# Mutating a minibinder against a Pseudomonadota lipoprotein

The target is a lipoprotein from Pseudomonadota.

Target sequence: MFFKNCRLPYVLYVFFALSLTSCGAGQEKLFSEYLSPDNNHMLIVKVAESRMPQGPSYVTIYLETKNNSRSEQIFTSKLENDGVPFTDQNISVRWVSRKVALICLRTTDLPDHGLFIEIKQSVSVRPLEEC

Starting binder: QEFELEEDEDPGSITFSSPKPVLYYDKEDDVAFLVFKGQVIPLLPGKGFGSPSEAGFVFPPIPEELKKYPAFVKAYELVKKRVKERLAQ

A model of the two together, with the target as the first chain:
Amino acid sequence: MFFKNCRLPYVLYVFFALSLTSCGAGQEKLFSEYLSPDNNHMLIVKVAESRMPQGPSYVTIYLETKNNSRSEQIFTSKLENDGVPFTDQNISVRWVSRKVALICLRTTDLPDHGLFIEIKQSVSVRPLEEC
Amino acid sequence: QEFELEEDEDPGSITFSSPKPVLYYDKEDDVAFLVFKGQVIPLLPGKGFGSPSEAGFVFPPIPEELKKYPAFVKAYELVKKRVKERLAQ
Repeated sequence: MFFKNCRLPYVLYVFFALSLTSCGAGQEKLFSEYLSPDNNHMLIVKVAESRMPQGPSYVTIYLETKNNSRSEQIFTSKLENDGVPFTDQNISVRWVSRKVALICLRTTDLPDHGLFIEIKQSVSVRPLEEC
Repeated sequence: QEFELEEDEDPGSITFSSPKPVLYYDKEDDVAFLVFKGQVIPLLPGKGFGSPSEAGFVFPPIPEELKKYPAFVKAYELVKKRVKERLAQ
């Protein structure tokens, strides 16, 4: 008499379910670029919107330095916007000196998420409580 | 939050854990400001975004809400001293 192997169906089901949960963000799209006052740095903001209804969107921030061929990812976060595409009312970037920028990430249902970006020998990213 | 700022320490940002003002001074770039409650308050006149003119400049008083934090008060007075020294040159 053959025994039914319930483990195998369960394992396959779990693996299939895990594959579905890995469908997070869509392809990254450029949101905007923000050149520093001295033209030596550029903050590049990209957004990947969820392919799933009410799924999370992702915001990723890159820093590019003049005479450096690579951009560096300096921050990434999930942001909720109830499926509404992000605009400049959700994402704002302001350079306040050649070495310092302020970034605000605003969503519909969460407190604003502020970032203090300071460029030294390496980049420092620190949270702001308010924008 | 409690921390000590050394008098000879090079400038940059000083961040406080609560309420989280950011105090910034950069001698090389001639820039100073306070970030607090979504506002950037210039602390050094001259060039730069939102900077006041040098004529008649008065160093801004510490925001009332921040007077009760000794570490911030110490840092603010240090920046004020450095700005005064800069303006006397």

Every structure and binding outcome here is computed, and none has been measured.

## Step 1: P19→N, V31→S, V35→Y

The binder's P19 grazes target E129, V31 rests on S97, and V35 sits against L102, F116 and L128. What do asparagine, serine and tyrosine do in their places?

Computed binding goes down. Y35 gains a hydrogen bond to the backbone of target E130 but leaves F116, and binder S13 loses its contacts as the pose shifts. The ring may be too bulky, though the other mutations could contribute.

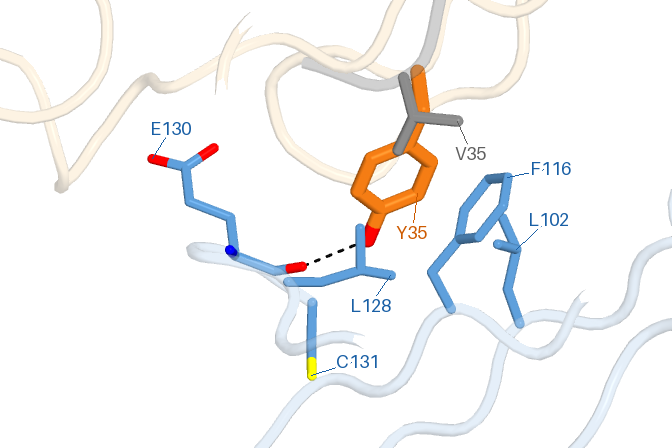
V35→Y beside target L102, F116, L128 and E130, with the old side chain gray, the new one orange and target residues blue. Only one of the repeated predictions is pictured each time, with dashes for its possible hydrogen bonds; the text goes by what most predictions agree on, which may be fewer bonds.

## Step 2: T15→I, V31→I, G48→A

T15 brushes target R126, V31 meets S97, and G48 has no lasting contact. Does extra hydrophobic bulk at all three matter?

Predicted affinity holds about level, so the parent sequence stays. I15 leans on target R126 while binder S13 loses its hydrogen bond there, perhaps an even trade.

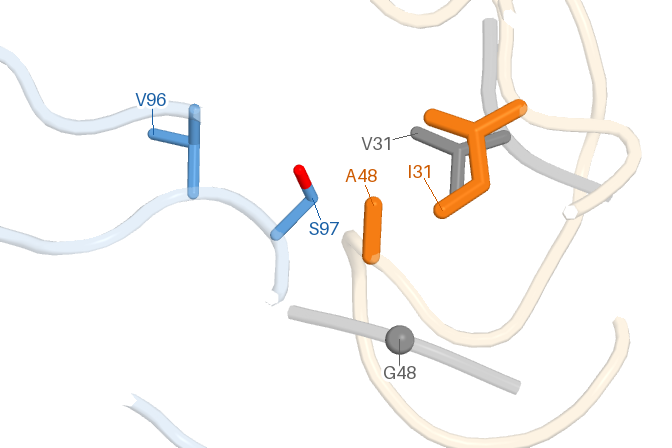
V31→I and G48→A with target V96 and S97.

## Step 3: E6→Y, F16→L

Neither E6 nor F16 steadily touches the target. What follows from changing them?

The variant comes out behind in the prediction. L16 reaches target F116, R126 and L128, but in a different pose, which suggests that new contacts need not mean a better fit.

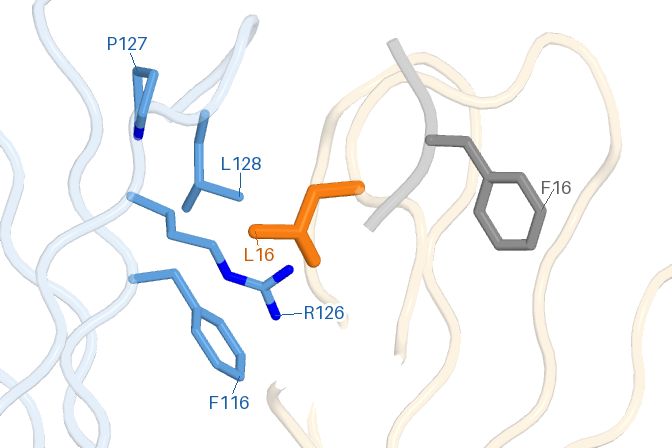
F16→L with target F116, R126 and L128.

## Step 4: D26→E, V31→I, F33→G

D26 forms a salt bridge with target K99, V31 touches S97, and F33 lies across V96, V100 and F116. How does the binder take two longer side chains and one deleted ring?

Predicted affinity decreases sharply, and the binder cannot be placed reliably. Stripping the ring from a hydrophobic patch is the likeliest cause, although it is not tested alone.

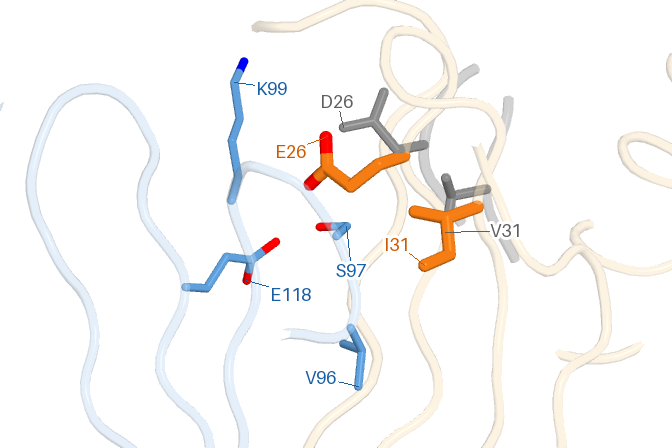
D26→E and V31→I with target S97 and K99.

## Step 5: D26→E, K37→R

D26 pairs with target K99, and K37 lies against E130. What happens when both charges are kept but the side chains change?

The pair is predicted to be damaging. E26 keeps the salt bridge and R37 still meets target E130, so the contacts leave the decline unexplained.

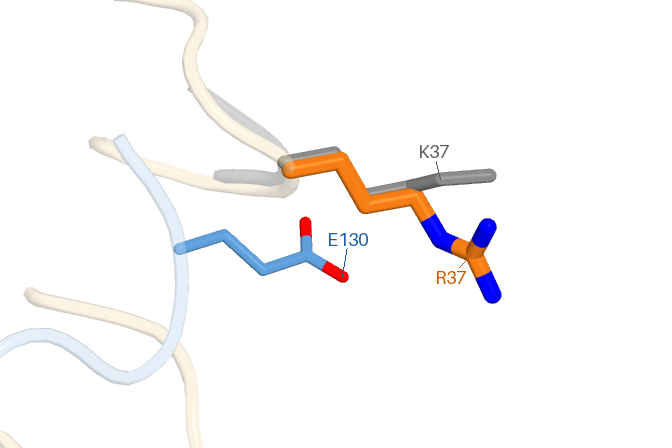
K37→R with target E130.

## Step 6: T15→Q, V35→L, F49→H

T15 and F49 skim target R126 and R94 respectively, while V35 touches L102, F116 and L128. How do glutamine, leucine and histidine compare?

Computed binding drops. H49 meets target P37, but L35 loses F116 and binder S13 loses its hydrogen bond to target E118. Leucine may fit the site less well than compact valine.

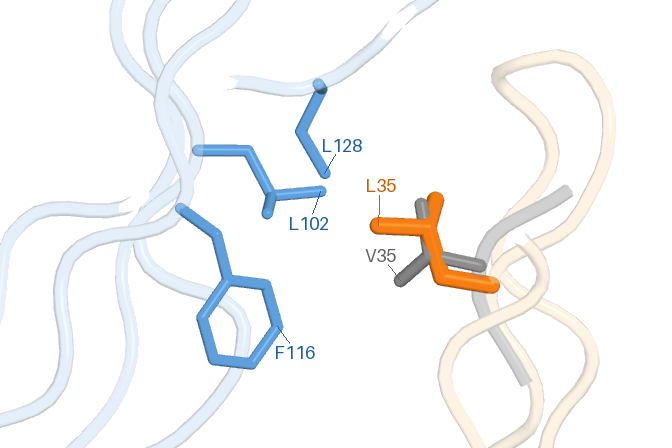
V35→L with target L102, F116 and L128.

## Step 7: V35→L, K37→I

What if that leucine, again replacing the valine on target L102, F116 and L128, comes with isoleucine for the lysine beside target E130?

This variant falls far behind in the prediction, with no dependable binding arrangement. Losing a positive charge near the target's acidic tail may compound a poor fit at position 35.

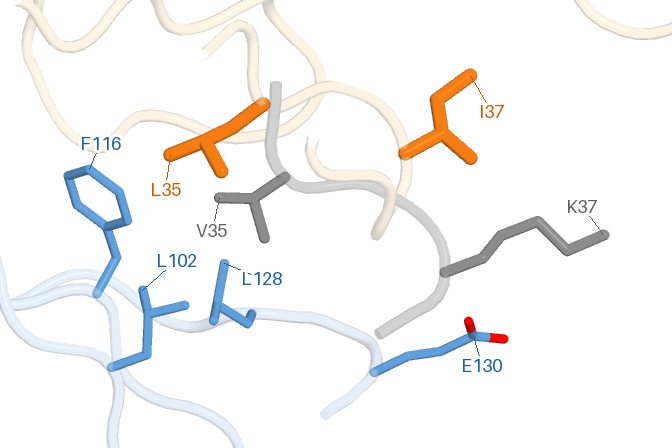
V35→L and K37→I laid onto the earlier design's pose, with target L102, F116, L128 and E130.

## Step 8: S13→D, F33→L

S13 touches target F116 and hydrogen-bonds to E118 and R126, while F33 covers V96, V100 and F116. What do an acid and a smaller hydrophobe do here?

Computed binding goes down steeply. The pose shifts, D13 makes no steady contact, and L33 retains only target V96. Leucine probably covers too little of the patch, and target E118 may repel the aspartate.

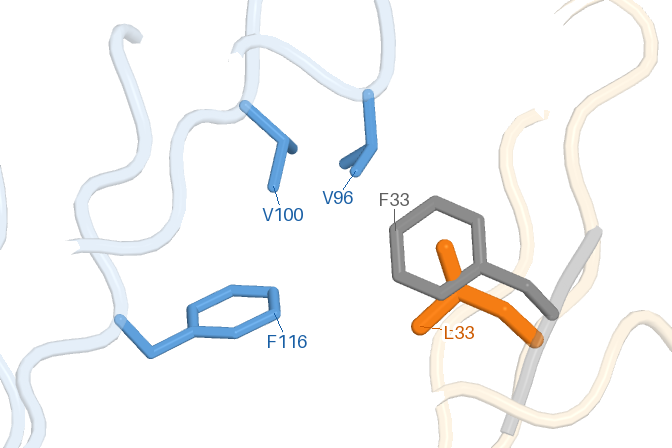
F33→L with target V96, V100 and F116.

## Step 9: T15→I, F16→L, P21→Q

Of these three strand residues, only T15 reaches the target, lightly at R126. What comes of replacing them together?

Predicted affinity increases, and this becomes the parent sequence. None of the new side chains holds a steady contact. Instead, binder I14 settles against target F116, E118 and R126, as S13 gives up F116 and R126 and V35 leaves L128. The gain may be indirect, perhaps because removing proline favors a regular strand, but no mutation can be credited alone.

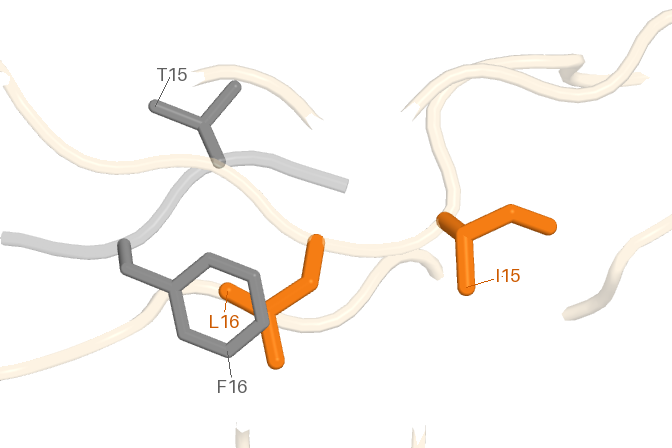
T15→I and F16→L, with the old binder laid onto the new pose and no target residue close enough to draw.

## Step 10: S17→D, F33→L

In the new parent sequence, S17 hydrogen-bonds to target R126, and F33 still spans V96, V100 and F116. What is the balance when one gains a charge and the other shrinks?

The combination is predicted to be severely damaging. D17 forms a salt bridge with target R126, but L33 only skims V96 and F116. The ion pair apparently cannot make up for lost hydrophobic packing.

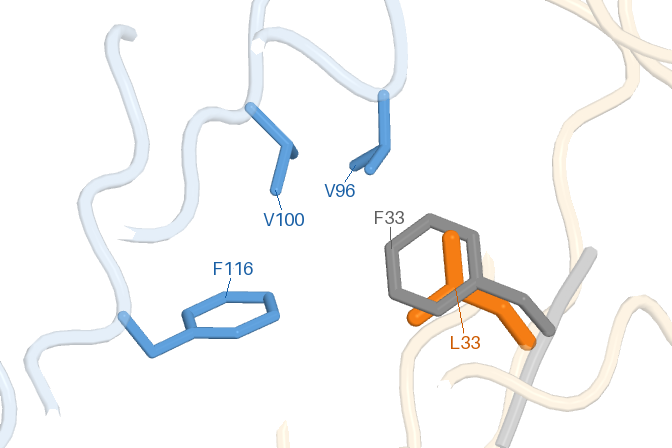
F33→L beside target V96, V100 and F116.

## Step 11: D26→Y, V31→Y

D26 holds its salt bridge to target K99, and V31 now just brushes S97. How do two tyrosines fare?

They are predicted to be tolerated, with little net change, and the parent sequence stands. Y26 gives up the bridge, Y31 rests on target S97, and binder D8 pairs with target K120. The D26 bridge seems dispensable, or at least replaceable.

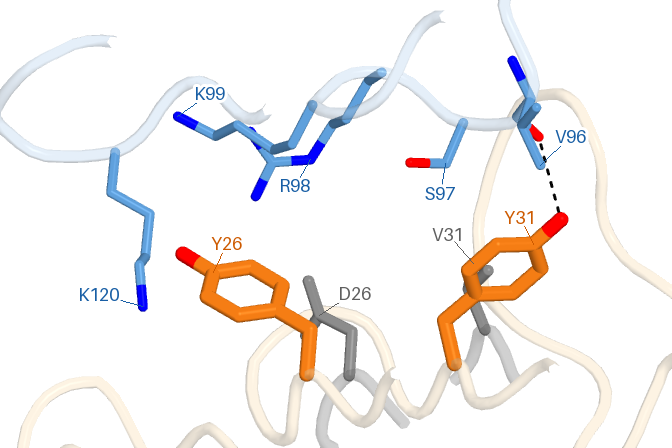
V31→Y and D26→Y with target S97, R98, K99 and K120.

## Step 12: S13→A, F33→Y, G38→N

S13 lightly touches target E118, F33 covers V96, V100 and F116, and G38 skims E130 and C131. What is the effect of alanine, tyrosine and asparagine?

Predicted affinity decreases. N38 meets target C131, but A13 loses contact and Y33 keeps only V96. An added hydroxyl may sit poorly on this nonpolar patch even when the ring is retained.

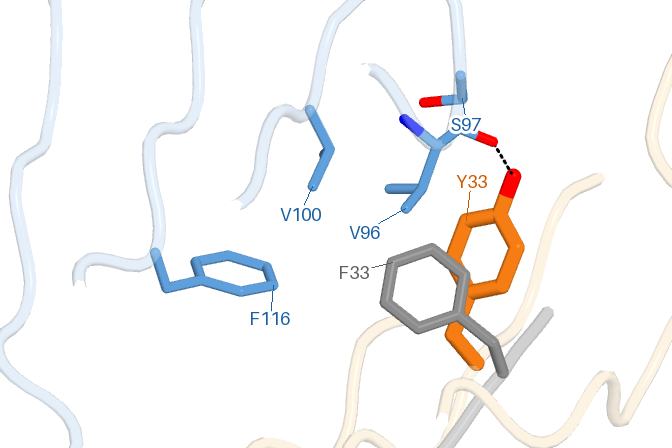
F33→Y with target V96, V100 and F116.

## Step 13: S13→A, Y24→R

S13 borders target E118, and Y24 lies on V100, F116 and E118. What happens with alanine at the first and a positive charge at the second?

Computed binding falls heavily. R24 makes a salt bridge with target E118, but abandons V100 and F116 and comes close to positively charged K120. Lost packing and repulsion probably outweigh the bridge.

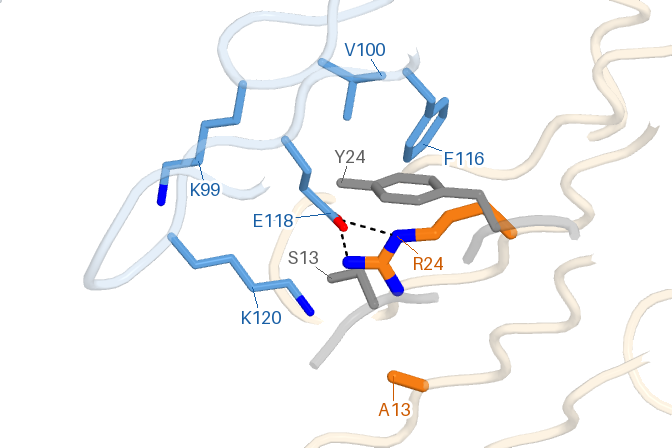
Y24→R and S13→A with target V100, F116, E118 and K120.

## Step 14: I14→V, S18→K, G38→K

I14 sits against target F116, E118 and R126, S18 grazes L128, and G38 grazes E130 and C131. Where do a shorter hydrophobe and two lysines leave the design?

It ends up well behind in the prediction. K38 touches target C131, but V14 only brushes R126, K18 finds no partner, and binder P19 leaves target E129. The strand and following loop may be seated less well, with no single mutation clearly responsible.

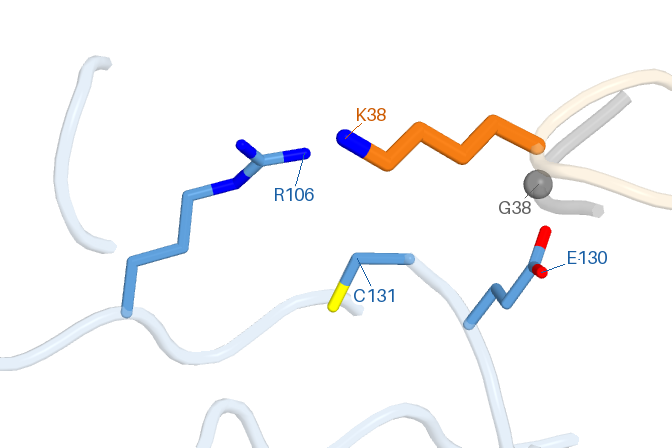
G38→K with target R106, E130 and C131.

## Step 15: P11→S, S13→T

Loop residue P11 has no lasting target contact, and S13 just reaches target E118. Do serine and threonine make a difference?

The variant comes out ahead in the prediction and becomes the parent sequence. T13 still only grazes target E118, and binder I15 meets R126 while I14 loses its contacts. These contacts hardly explain the gain, although threonine's preference for strands might help.

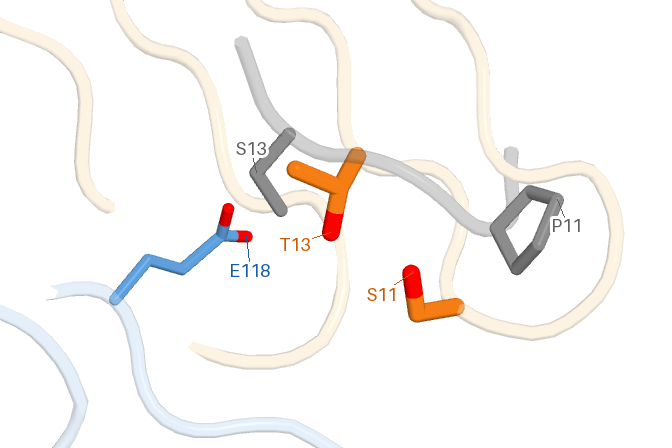
S13→T and P11→S with target E118.

## Step 16: Y24→I, P52→M

Y24 covers target V100, F116 and E118, while P52 makes no steady contact. How do two aliphatic replacements behave?

Predicted affinity decreases greatly. I24 keeps only target F116, and binder I15 and V31 lose their packing, though G38 gains a backbone hydrogen bond to target C131. As with arginine, the loss of a broad aromatic face is the likely cause.

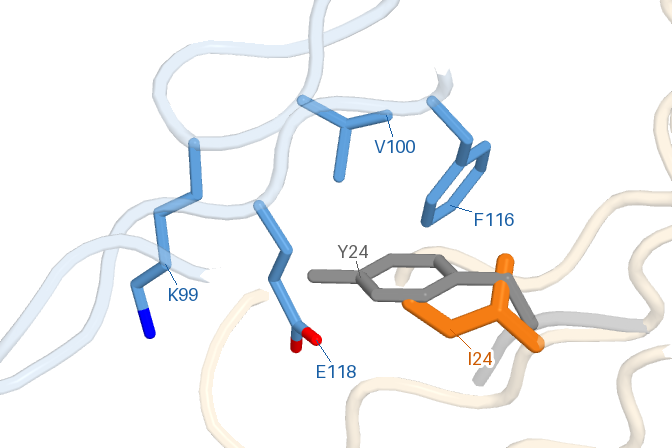
Y24→I with target V100, F116 and E118.

## Step 17: P19→L, E28→D, V35→S

P19 touches target E129 and shares a backbone hydrogen bond with it, E28 bridges to R98 and K99, and V35 rests on L102 and F116. What do leucine, aspartate and serine bring?

Computed binding goes down. L19 preserves both contacts, but D28 loses its salt bridges and S35 only skims target L102 and L128. Aspartate may be too short, and serine too small and polar.

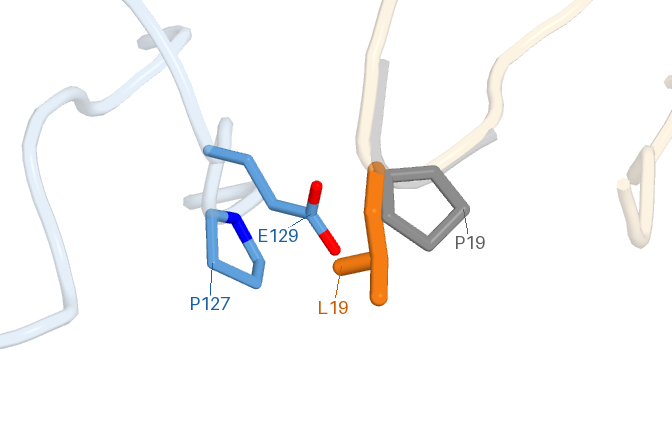
P19→L with target P127 and E129.

## What the target wants from a binder

The best design comes from step 15 and carries P11→S, S13→T, T15→I, F16→L and P21→Q. It comes out far ahead of the start in the prediction, with a confidently modelled interface.

Final binder: QEFELEEDEDSGTIILSSPKQVLYYDKEDDVAFLVFKGQVIPLLPGKGFGSPSEAGFVFPPIPEELKKYPAFVKAYELVKKRVKERLAQ

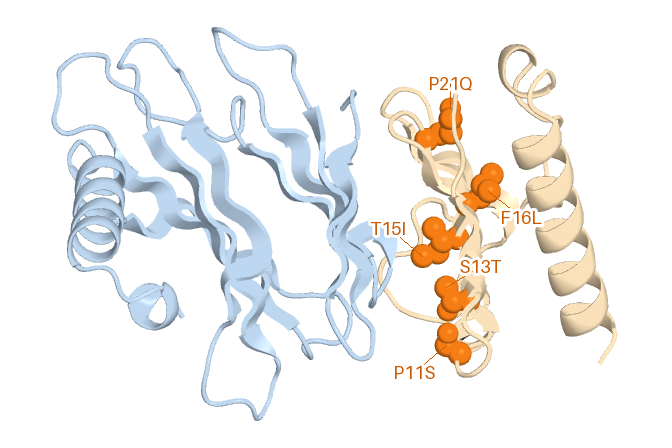
The final complex, with the target pale blue, the binder pale orange and side chains that differ from the start as orange spheres.

The predictions favor a hydrophobic center over target V96, V100, L102 and F116. The binder supplies it with aromatic Y24 and F33 and compact V35, flanked by V22 and V40. Every variant replacing Y24, F33 or V35 fares worse, although each also carries other mutations.

Around that center, the modelled interface uses acids: binder D26, E28 and D29 face target R98 and K99, and E6 pairs with R126. Binder I15 also leans on R126, while P19 and K20 meet target E129. Position 31 appears permissive, and D26 can give way to tyrosine when V31 does too.

The predicted gains come from mutations with little direct contact, in sets that each remove a proline in or near a strand. The predictions favor such adjustments around an intact center, and disfavor shrinking the aromatics, resizing V35 or gaining a salt bridge at the cost of hydrophobic packing.